The target is a DUF86 domain-containing protein from a Chloroflexota bacterium.

Target sequence: MRPRANKYLRDILDATLLISQFADGKSFAEYESDVLLRSAVERQLTILCEAMAQLSVHDQSLAARITDYDAVIGMRIVLVHRYADLDDRRVWSTITLSLPTLIREVTELLEQG

Starting nanobody, numbered sequentially along its chain: QVQLVETGGGLVQAGGSLRLSCAASGNVSSIFEMGWYRQAPGKQRELVAAISKGGTTTYADSVQGRFTISRDNAKNAVYLQMNSLTPEDTAVYFCNAIVTLFRLSGRVRRYWGQGTQVTVSS

Predicted complex (target, then binder):
């Protein structure tokens, strides 16, 4: 049992599921044109990336079992400090291509611990 | 609740093909991913292929290029086309679905089919 790591995994999963719900049924054109949707997604991405960073500090070997965990941590810098460099197309690609794998992997890790 | 009903499986000669099917029933709008796992005797259960609600696929390295996962959203069904089978593909194959229980809780539940035997003879 690993209660602190499981807290970070839960935070990652919760944020990921919210992003998936916000984006469900949307096109990139709809995402690009909807400030409210972009703001909601960016907020949840920031939470997700921070929780991943905290997991990595707490238990690096566990974080490393998550595909692209280091790229997720790196996105935190852009989201928080370099928002002018934030690319809506790149965020959209993350939502549509990477988050399904994240849900599966984090769910499996939570089941194991 | 989501219920998974599998069809397919059986005995096939090496080099042959099989198609597995799995249909989901119940609250299917909550399914984020469907997929297939397999477990050979004495081995750990391993992911074979998965397909997300949006159509993104993942394959195990050992099956890349030989197996194809597809999804029929109208029927809430997932299919695994298995080509160029070898004896190393012999296993029990399990359909799997990941669903959300509540929007705000972030809770998910994984559902499994009963498993279907695939045996590849040389």
């Amino acid at each position: 049992m690993r209660p602190r790591a499981n807290k970070y995994l839960r935070d990652i999963l919760d944020a990921t599921l919210l992003i998936s719900q916000f984006a469900d049924g949307k096109s990139f054109a709809e995402y690009e044109s909807d400030v409210l949707l972009r703001s909601a997604v960016e907020r949840q991405l920031t939470i997700l990336c921070e929780a991943m960073a905290q997991l990595s500090v707490h238990d690096q070997s566990l974080a490393a079992r998550i595909t692209d965990y280091d790229a997720v941590i790196g996105m935190r810098i852009v989201l928080v400090h370099r928002y002018a460099d934030l690319d809506d197309r790149r965020v959209w690609s993350t939502i549509t291509l990477s988050l399904p794998t994240l849900i599966r992997e984090v769910t499996e890790l939570l089941e194991q611990g | 609740q989501v219920q998974l009903v599998e069809t397919g499986g059986g005995l096939v000669q090496a080099g042959g093909s099989l198609r597995l099917s799995c249909a989901a029933s119940g609250n299917v709008s909550s399914i984020f991913e469907m997929g297939w796992y397999r477990q050979a005797p004495g081995k750990q259960r391993e992911l074979v292929a998965a397909i997300s609600k949006g159509g993104t696929t993942t394959y195990a390295d050992s099956v890349q290029g030989r197996f194809t996962i597809s999804r029929d959203n109208a029927k809430n069904a997932v299919y695994l086309q298995m080509n160029s089978l070898t004896p190393e593909d012999t296993a029990v194959y399990f359909c799997n679905a990941i669903v959300t229980l509540f929007r705000l809780s972030g809770r998910v539940r994984r559902y499994w089919g009963q498993g279907t035997q695939v045996t590849v003879s040389s």

The structures and binding effects described here all come from computation, and none has been observed in an experiment.

What happens in trial 1, when the binder's CDR3 takes Arg103→Gln and Arg110→Lys?

The pair comes out behind the starting design in the prediction. One mutation removes a positive charge, while the other keeps a charge on a different side chain. Neither design has a reliably placed complex, so contacts cannot explain the difference. The starting design remains the current lead.

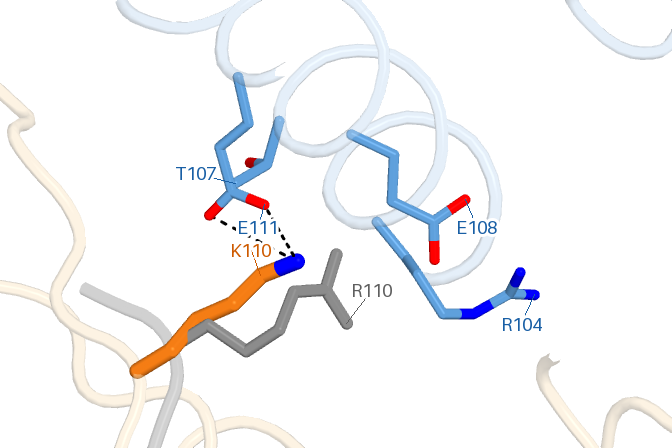
The binder's Arg110→Lys is shown near target Arg104, Thr107, Glu108 and Glu111, with the old side chain gray, the new one orange and target residues blue. In every panel, a dashed line is a polar contact in that particular model; the text goes by what most predictions agree on, which may be fewer bonds.

How does Arg107→Trp, also in CDR3, fare in trial 2?

Predicted affinity falls. A flexible, charged side chain becomes a bulky aromatic one, but the binder's position on the target is uncertain both before and after, so no particular contact can be blamed.

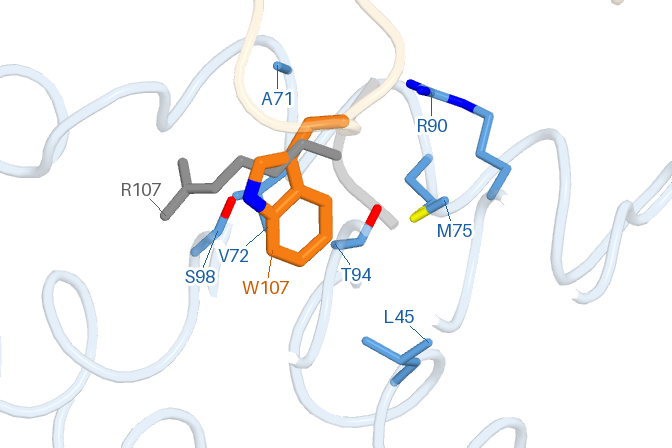
Arg107→Trp is shown with the old binder laid onto the new pose, near target Leu45, Val72, Met75, Arg90 and Thr94.

What does trial 3 do by making Ser52→Arg in CDR2?

It ranks lower than the current lead. Arginine needs much more room than serine and brings a charge, but with no dependable pose for either design, it is unclear which change matters. Ser52 stays.

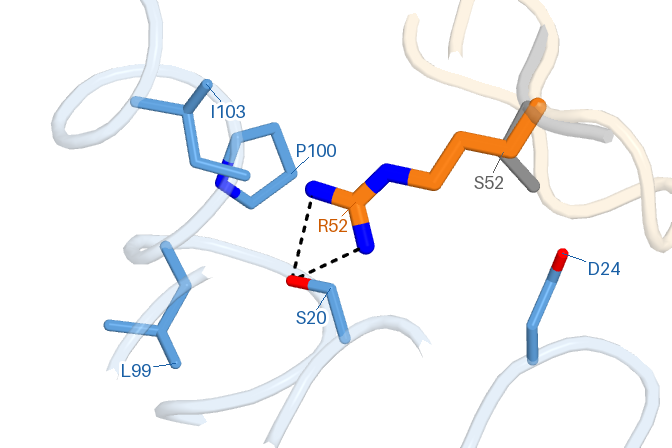
Ser52→Arg is shown with the old binder laid onto the new pose, near target Ser20, Asp24, Pro100 and Ile103.

What comes of Gly106→Pro in CDR3, the mutation in trial 4?

Computed binding goes up, and this design becomes the current lead. Where the glycine version had no settled placement, Pro106 now rests against target Leu17 and Leu18. Proline restricts the backbone and offers a small nonpolar ring, so it may both steady the loop and give these helical leucines a suitable partner.

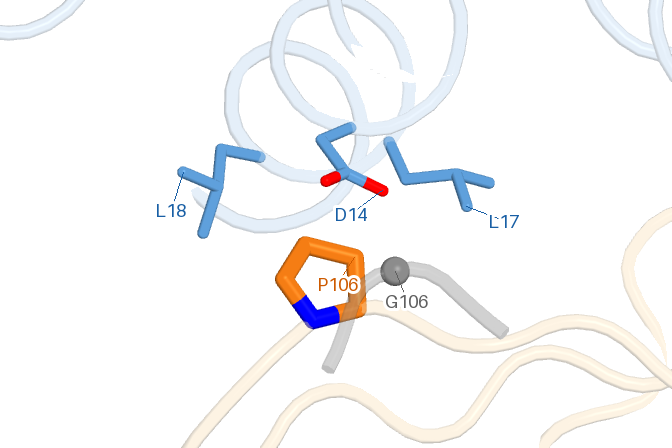
Gly106→Pro is shown beside target Asp14, Leu17 and Leu18.

How does trial 5 turn out, with Lys53→Phe in CDR2 and Phe102→Leu in CDR3?

It comes out far behind in the prediction. In the current lead, Lys53 forms a salt bridge with target Asp24, and Phe102 has a backbone hydrogen bond to target Gln21. The mutant can no longer be placed reliably. Phenylalanine cannot replace the charge pairing, and leucine lacks the broad face of an aromatic ring, so either mutation could contribute.

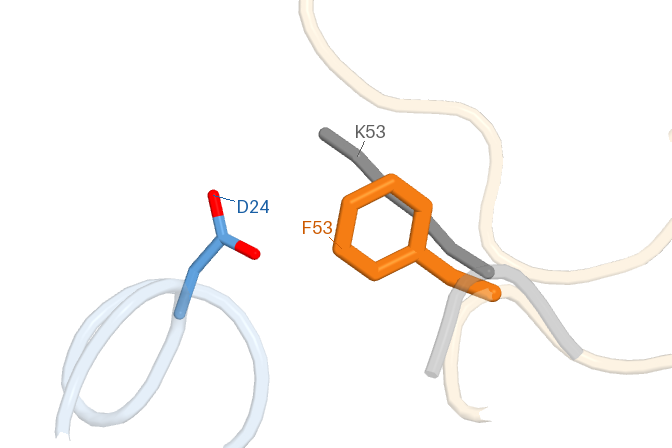
Lys53→Phe is shown beside target Asp24.

What is the effect of Phe32→Tyr in CDR1, tested in trial 6?

Predicted affinity falls. Phe32 lies against target Ser20 and Ile103, whereas the tyrosine version has no trustworthy pose. The only addition is a hydroxyl group, and the contacts do not show why it is unfavorable in this version of the binder.

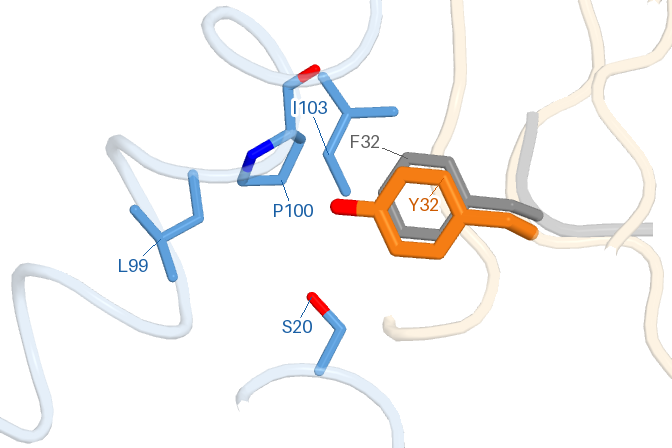
Phe32→Tyr is shown near target Ser20, Leu99, Pro100 and Ile103.

Where does trial 7 land, combining Thr56→Ser in CDR2 with Arg107→Phe in CDR3?

It ranks far lower than the current lead. Beforehand, Thr56 hydrogen-bonds to the backbone of target Thr96, and Arg107 only grazes target Leu17. Afterward, the placement is uncertain. Serine keeps threonine's hydroxyl but drops its methyl group, while phenylalanine puts a hydrophobic ring where a charge was. The trial cannot separate these effects.

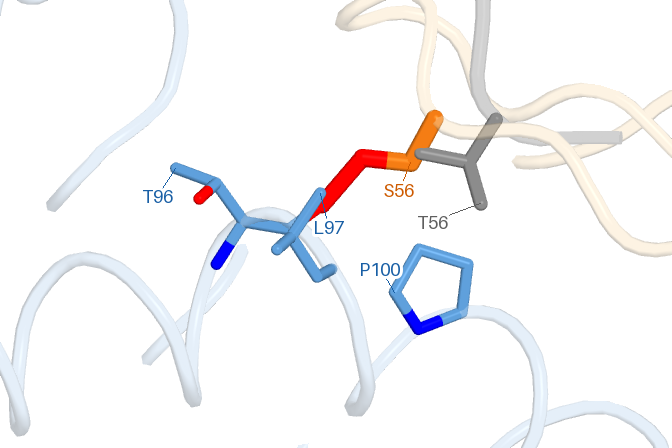
Thr56→Ser is shown near target Thr96, Leu97 and Pro100.

What does Arg107→Leu do on its own in trial 8?

Computed binding goes down sharply. Arg107's light contact with target Leu17 might suggest room for a hydrophobic partner, yet with leucine the complex loses its well-defined arrangement. So slight a contact does not explain so large a drop. Tryptophan, phenylalanine and leucine have now each appeared here in a lower-ranked design, which suggests that this loop position is ill suited to large hydrophobic groups.

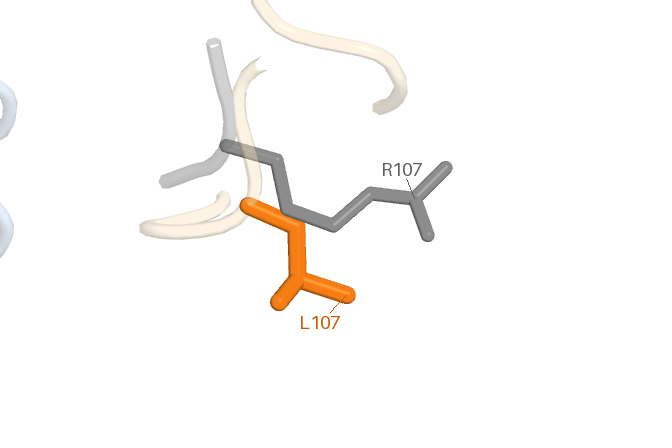
Arg107→Leu is shown with no target residue close enough to be drawn.

What follows from Ser105→Arg in CDR3, in trial 9?

Predicted affinity rises greatly, and the mutation is carried into the current lead. Ser105 had no consistent contact, while Arg105 just reaches target Asp14. Elsewhere, binder Phe102 gains packing against target Leu17 and binder Val108 against target Leu13, although binder Glu33 loses packing against target Arg104. A long, positive side chain suits the acidic Asp14, but the touch is light, so some of the gain may come from a better-seated CDR3.

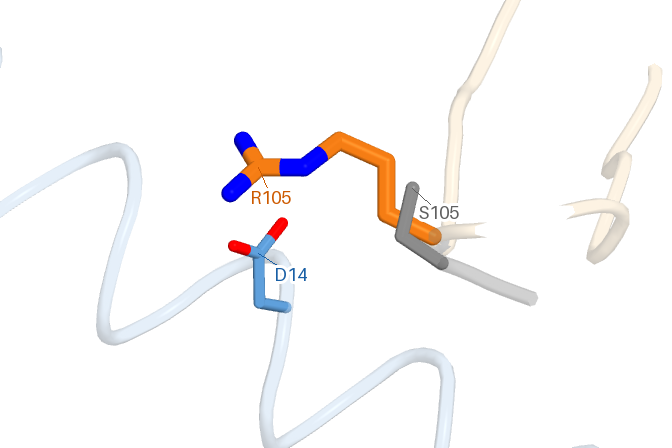
Ser105→Arg is shown beside target Asp14.

How does the binder respond in trial 10 to Ala50→Tyr, Lys53→Asn and Thr56→Phe in CDR2, along with Phe102→His in CDR3?

The combination comes out far behind in the prediction. In the current lead, Ala50 brushes target Arg104, Lys53 pairs with Asp24, Thr56 bonds to the backbone of Thr96, and Phe102 lies against Leu17 and Gln21. The mutant has no reliable pose. Added bulk at positions 50 and 56, the lost charge at 53 and a more polar ring at 102 are all plausible costs, but none is isolated.

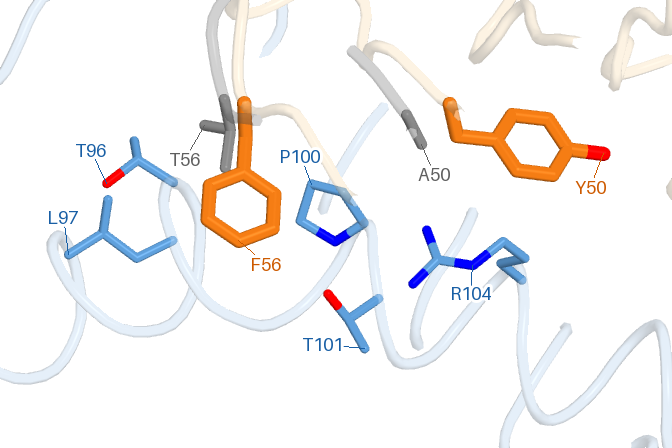
Thr56→Phe and Ala50→Tyr are shown near target Thr96, Leu97, Pro100, Thr101 and Arg104.

What happens when trial 11 makes Leu101→Ser and Val108→Ala in CDR3?

The design ranks higher, and both mutations join the current lead. Binder position 101 makes no lasting contact as either residue. Val108 touched target Leu13, Leu17 and Thr107, while the smaller Ala108 keeps only Leu17. Meanwhile binder Arg110 gains packing against target Glu111, and framework Tyr37 loses a hydrogen bond to target Glu108. Smaller side chains may let the loop settle differently, though the credit belongs to the pair.

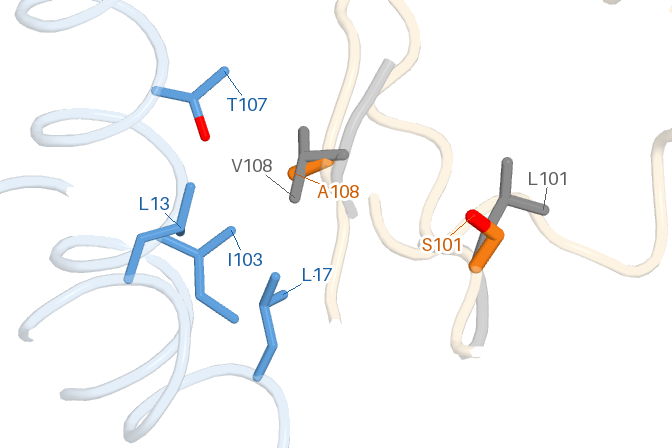
Val108→Ala and Leu101→Ser are shown near target Leu13, Leu17, Ile103 and Thr107.

What does the charge reversal Arg110→Glu in CDR3 do in trial 12?

Predicted affinity falls steeply. Arg110 lies along target Thr107, Glu108 and Glu111, forming a salt bridge with Glu111. Glu110 still touches both glutamates, but it loses the bridge and puts a negative charge close to Glu108, so repulsion is a likely cause. Binder Ala108 also shifts from target Leu17 to Thr107. Tyr37 regains its hydrogen bond to target Glu108, which evidently does not compensate.

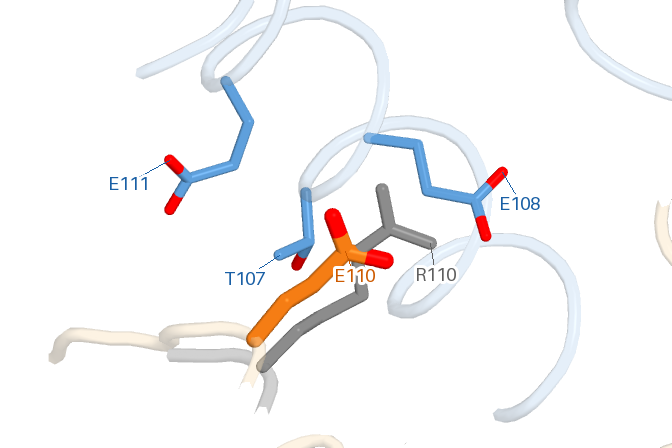
Arg110→Glu is shown beside target Thr107, Glu108 and Glu111.

How does trial 13 fare with Phe32→Gln and Glu33→Asp in CDR1, Thr58→Gly in CDR2 and Arg110→Ser in CDR3?

Computed binding goes down by a wide margin. Each original residue has a role: Phe32 covers target Pro100 and Ile103, Glu33 forms a salt bridge with Arg104, Thr58 hydrogen-bonds to that same arginine, and Arg110 pairs with Glu111. The mutations remove a ring, shorten an acidic side chain, and take away a hydroxyl and a positive charge. The resulting pose is uncertain, and the loss cannot be assigned to any one of them.

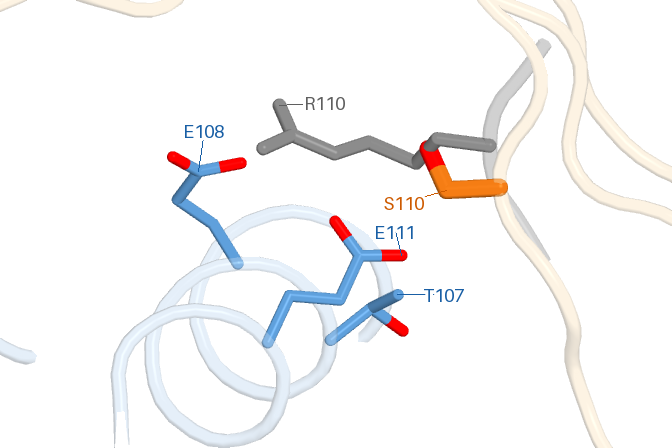
Arg110→Ser is shown beside target Thr107, Glu108 and Glu111.

What is the result of Thr56→Val in CDR2, in trial 14?

Predicted affinity is essentially unchanged, and the current lead keeps threonine. Thr56 hydrogen-bonds to the backbone of target Thr96 and touches Leu97. Valine has a similar shape but no hydroxyl, so it gives up the bond while packing against both Leu97 and Pro100. The added nonpolar contact appears to balance the lost polar one.

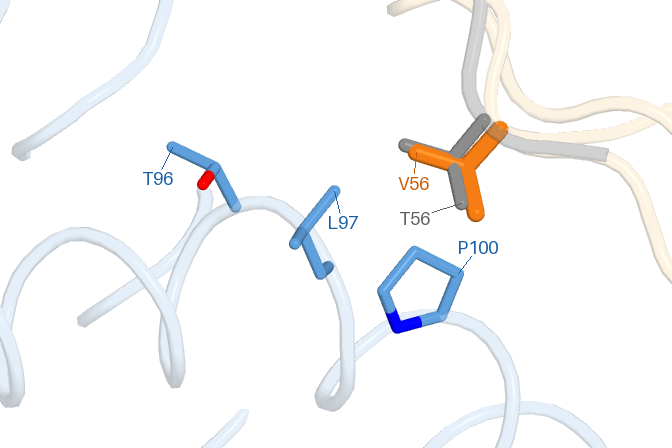
Thr56→Val is shown near target Thr96, Leu97 and Pro100.

What comes of trial 15, which joins Phe32→Tyr in CDR1 and Thr56→Val in CDR2 with Thr100→Leu and Leu104→Gly in CDR3?

This design comes out ahead in the prediction, and the whole set enters the current lead. Tyr32 keeps phenylalanine's contacts with target Pro100 and Ile103, and Val56 again trades the backbone bond for contact with Pro100. Leu100, like the threonine before it, sits against target Leu17, now as a more hydrophobic partner. Binder position 104 has no steady contact either way, and Pro106 loses packing against target Asp14.

Alone, Val56 made little difference and Tyr32 ranked lower in an earlier binder. The CDR3 mutations may therefore matter, or tyrosine may suit the changed surroundings, but this trial does not decide between those readings.

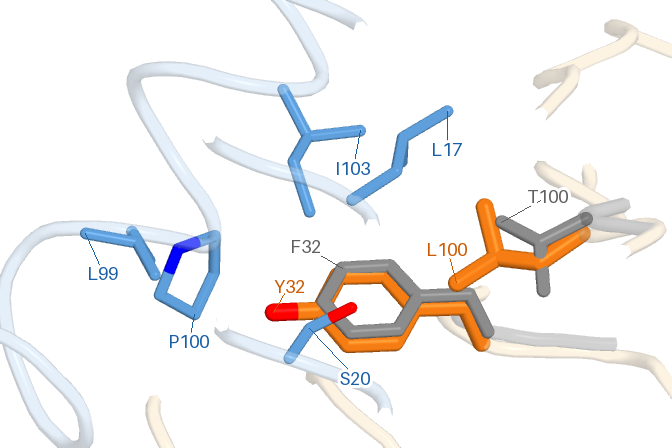
Phe32→Tyr and Thr100→Leu are shown near target Leu17, Ser20, Leu99, Pro100 and Ile103.

How does Thr58→Ile in CDR2 perform in trial 16?

It ranks lower than the current lead. Thr58 hydrogen-bonds to target Arg104, whereas isoleucine only skims Thr101 and Arg104. Binder Val56 also loses its contact with target Pro100. Unlike the hydroxyl at position 56, this one is given up with little packing in return, which probably accounts for the drop.

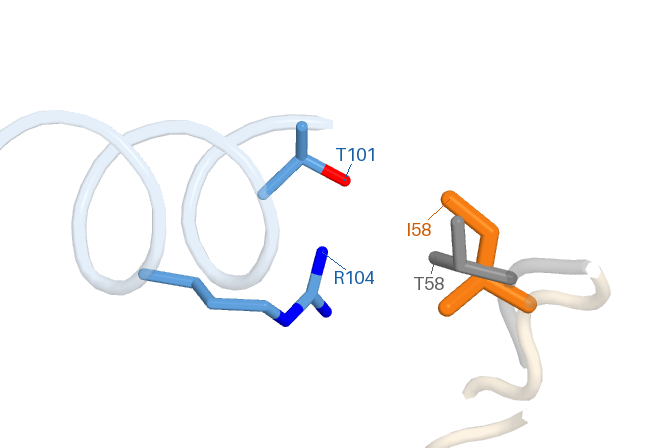
Thr58→Ile is shown beside target Thr101 and Arg104.

What happens in trial 17 with Val56→Thr in CDR2 and Phe102→Leu in CDR3?

Predicted affinity falls a long way. Val56 packed against target Leu97 and Pro100, but threonine makes only faint contact with Thr96 and Leu97. Phe102 lay against target Leu17 and Gln21, while Leu102 leaves Leu17, touches Gln21 and Asp24, and forms a backbone hydrogen bond to Gln21. Binder Arg105 loses its packing against target Arg10 and Asp14, though Tyr37 again bonds to target Glu108. Since threonine and valine were about equal in trial 14, losing the ring at 102 is the likelier cause, but it is not tested alone.

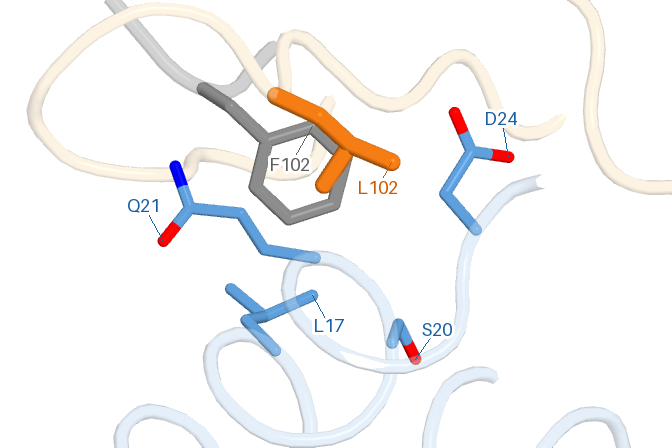
Phe102→Leu is shown with the old binder laid onto the new pose, near target Leu17, Ser20, Gln21 and Asp24.

Where do Glu33→Met in CDR1 and Leu100→Phe in CDR3 leave the binder in trial 18?

They leave it far behind in the prediction. Met33 packs against target Pro100 and Arg104 but cannot make glutamate's salt bridge with Arg104. Phe100 extends leucine's contact with target Leu17 to include Ser20 and Ile103. Binder Thr58 switches its hydrogen bond from target Arg104 to Thr101, Arg110 loses contact with target Thr107, and Tyr37 bonds to target Glu108. Depriving Arg104 of these polar partners may outweigh the added packing, although the larger ring could also be disturbing the fit.

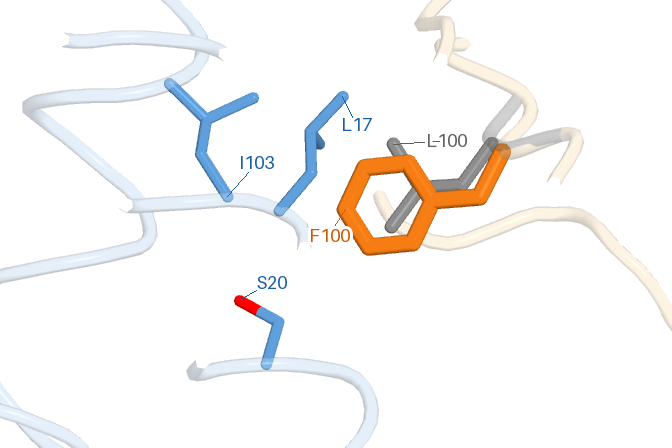
Leu100→Phe is shown near target Leu17, Ser20 and Ile103.

What does Arg107→Ser in CDR3 do in trial 19?

Computed binding stays about level, and the current lead keeps arginine. Both residues make only marginal contact with target Leu17. The positive charge therefore seems dispensable. Together with the earlier trials, this suggests that the position accepts polar side chains of quite different sizes more readily than bulky hydrophobic ones, though those were tried in earlier versions of the binder.

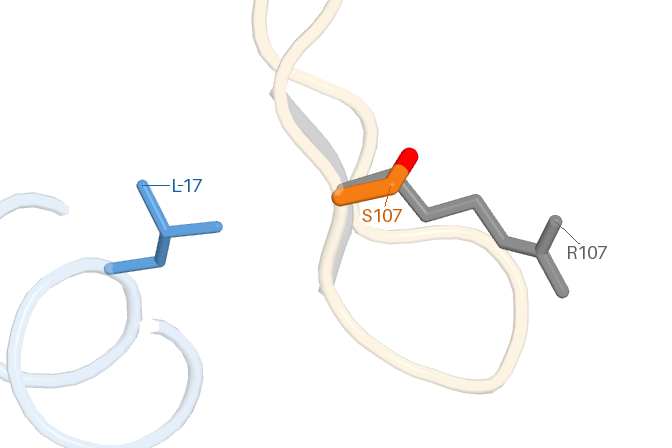
Arg107→Ser is shown beside target Leu17.

The best design overall is the one from trial 15. It carries Phe32→Tyr, Thr56→Val, Thr100→Leu, Leu101→Ser, Leu104→Gly, Ser105→Arg, Gly106→Pro and Val108→Ala. It ranks far higher than the starting design in predicted binding, and its modelled interface is confidently placed.

Final sequence: QVQLVETGGGLVQAGGSLRLSCAASGNVSSIYEMGWYRQAPGKQRELVAAISKGGVTTYADSVQGRFTISRDNAKNAVYLQMNSLTPEDTAVYFCNAIVLSFRGRPRARRYWGQGTQVTVSS

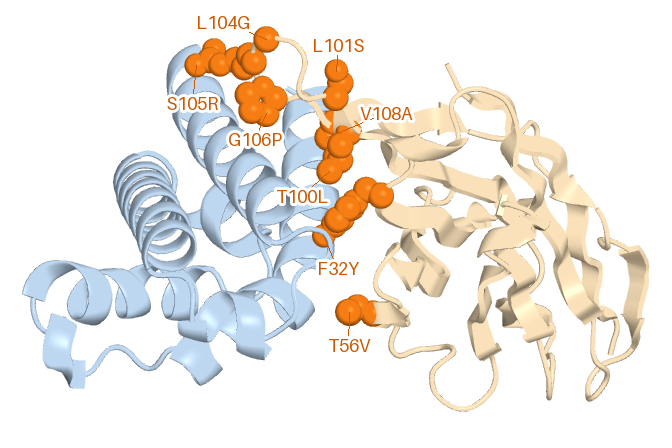
The whole final complex is shown with the target pale blue, the binder pale orange and the side chains that differ from the start as orange spheres.

So what does this target want from a binder?

The predictions favor nonpolar contact on a mostly helical surface, with matching charges around it. Target Leu17 gathers the binder's Leu100, Phe102, Pro106 and Ala108, with the proline also touching Leu18 and the phenylalanine Gln21. Proline at 106 helps as a single mutation, and every design that replaces Phe102 ranks far lower, though always with other changes present. Nearby, an aromatic ring at binder position 32 covers target Pro100 and Ile103, Ser52 touches Pro100, and valine at 56 meets Leu97 and Pro100, where threonine does about as well.

Among the charges, the predictions favor arginine at binder position 105, which in the final model forms a salt bridge with target Asp14 and lies against Arg10, and arginine at 110, facing target Glu108 and Glu111. Lys53 pairs with target Asp24, though its contribution is never isolated. Target Arg104 is met by an acidic side chain at binder position 33 and a hydroxyl at 58, with framework Leu47 and CDR3 Ile98 packing against it.

The predictions argue against a negative charge at 110, bulky hydrophobic residues at 107, and exchanging the polar partners of target Arg104 for nonpolar ones. They also give little reason to chase a hydrogen bond from binder Tyr37 to target Glu108, which reappears in several designs that rank far lower.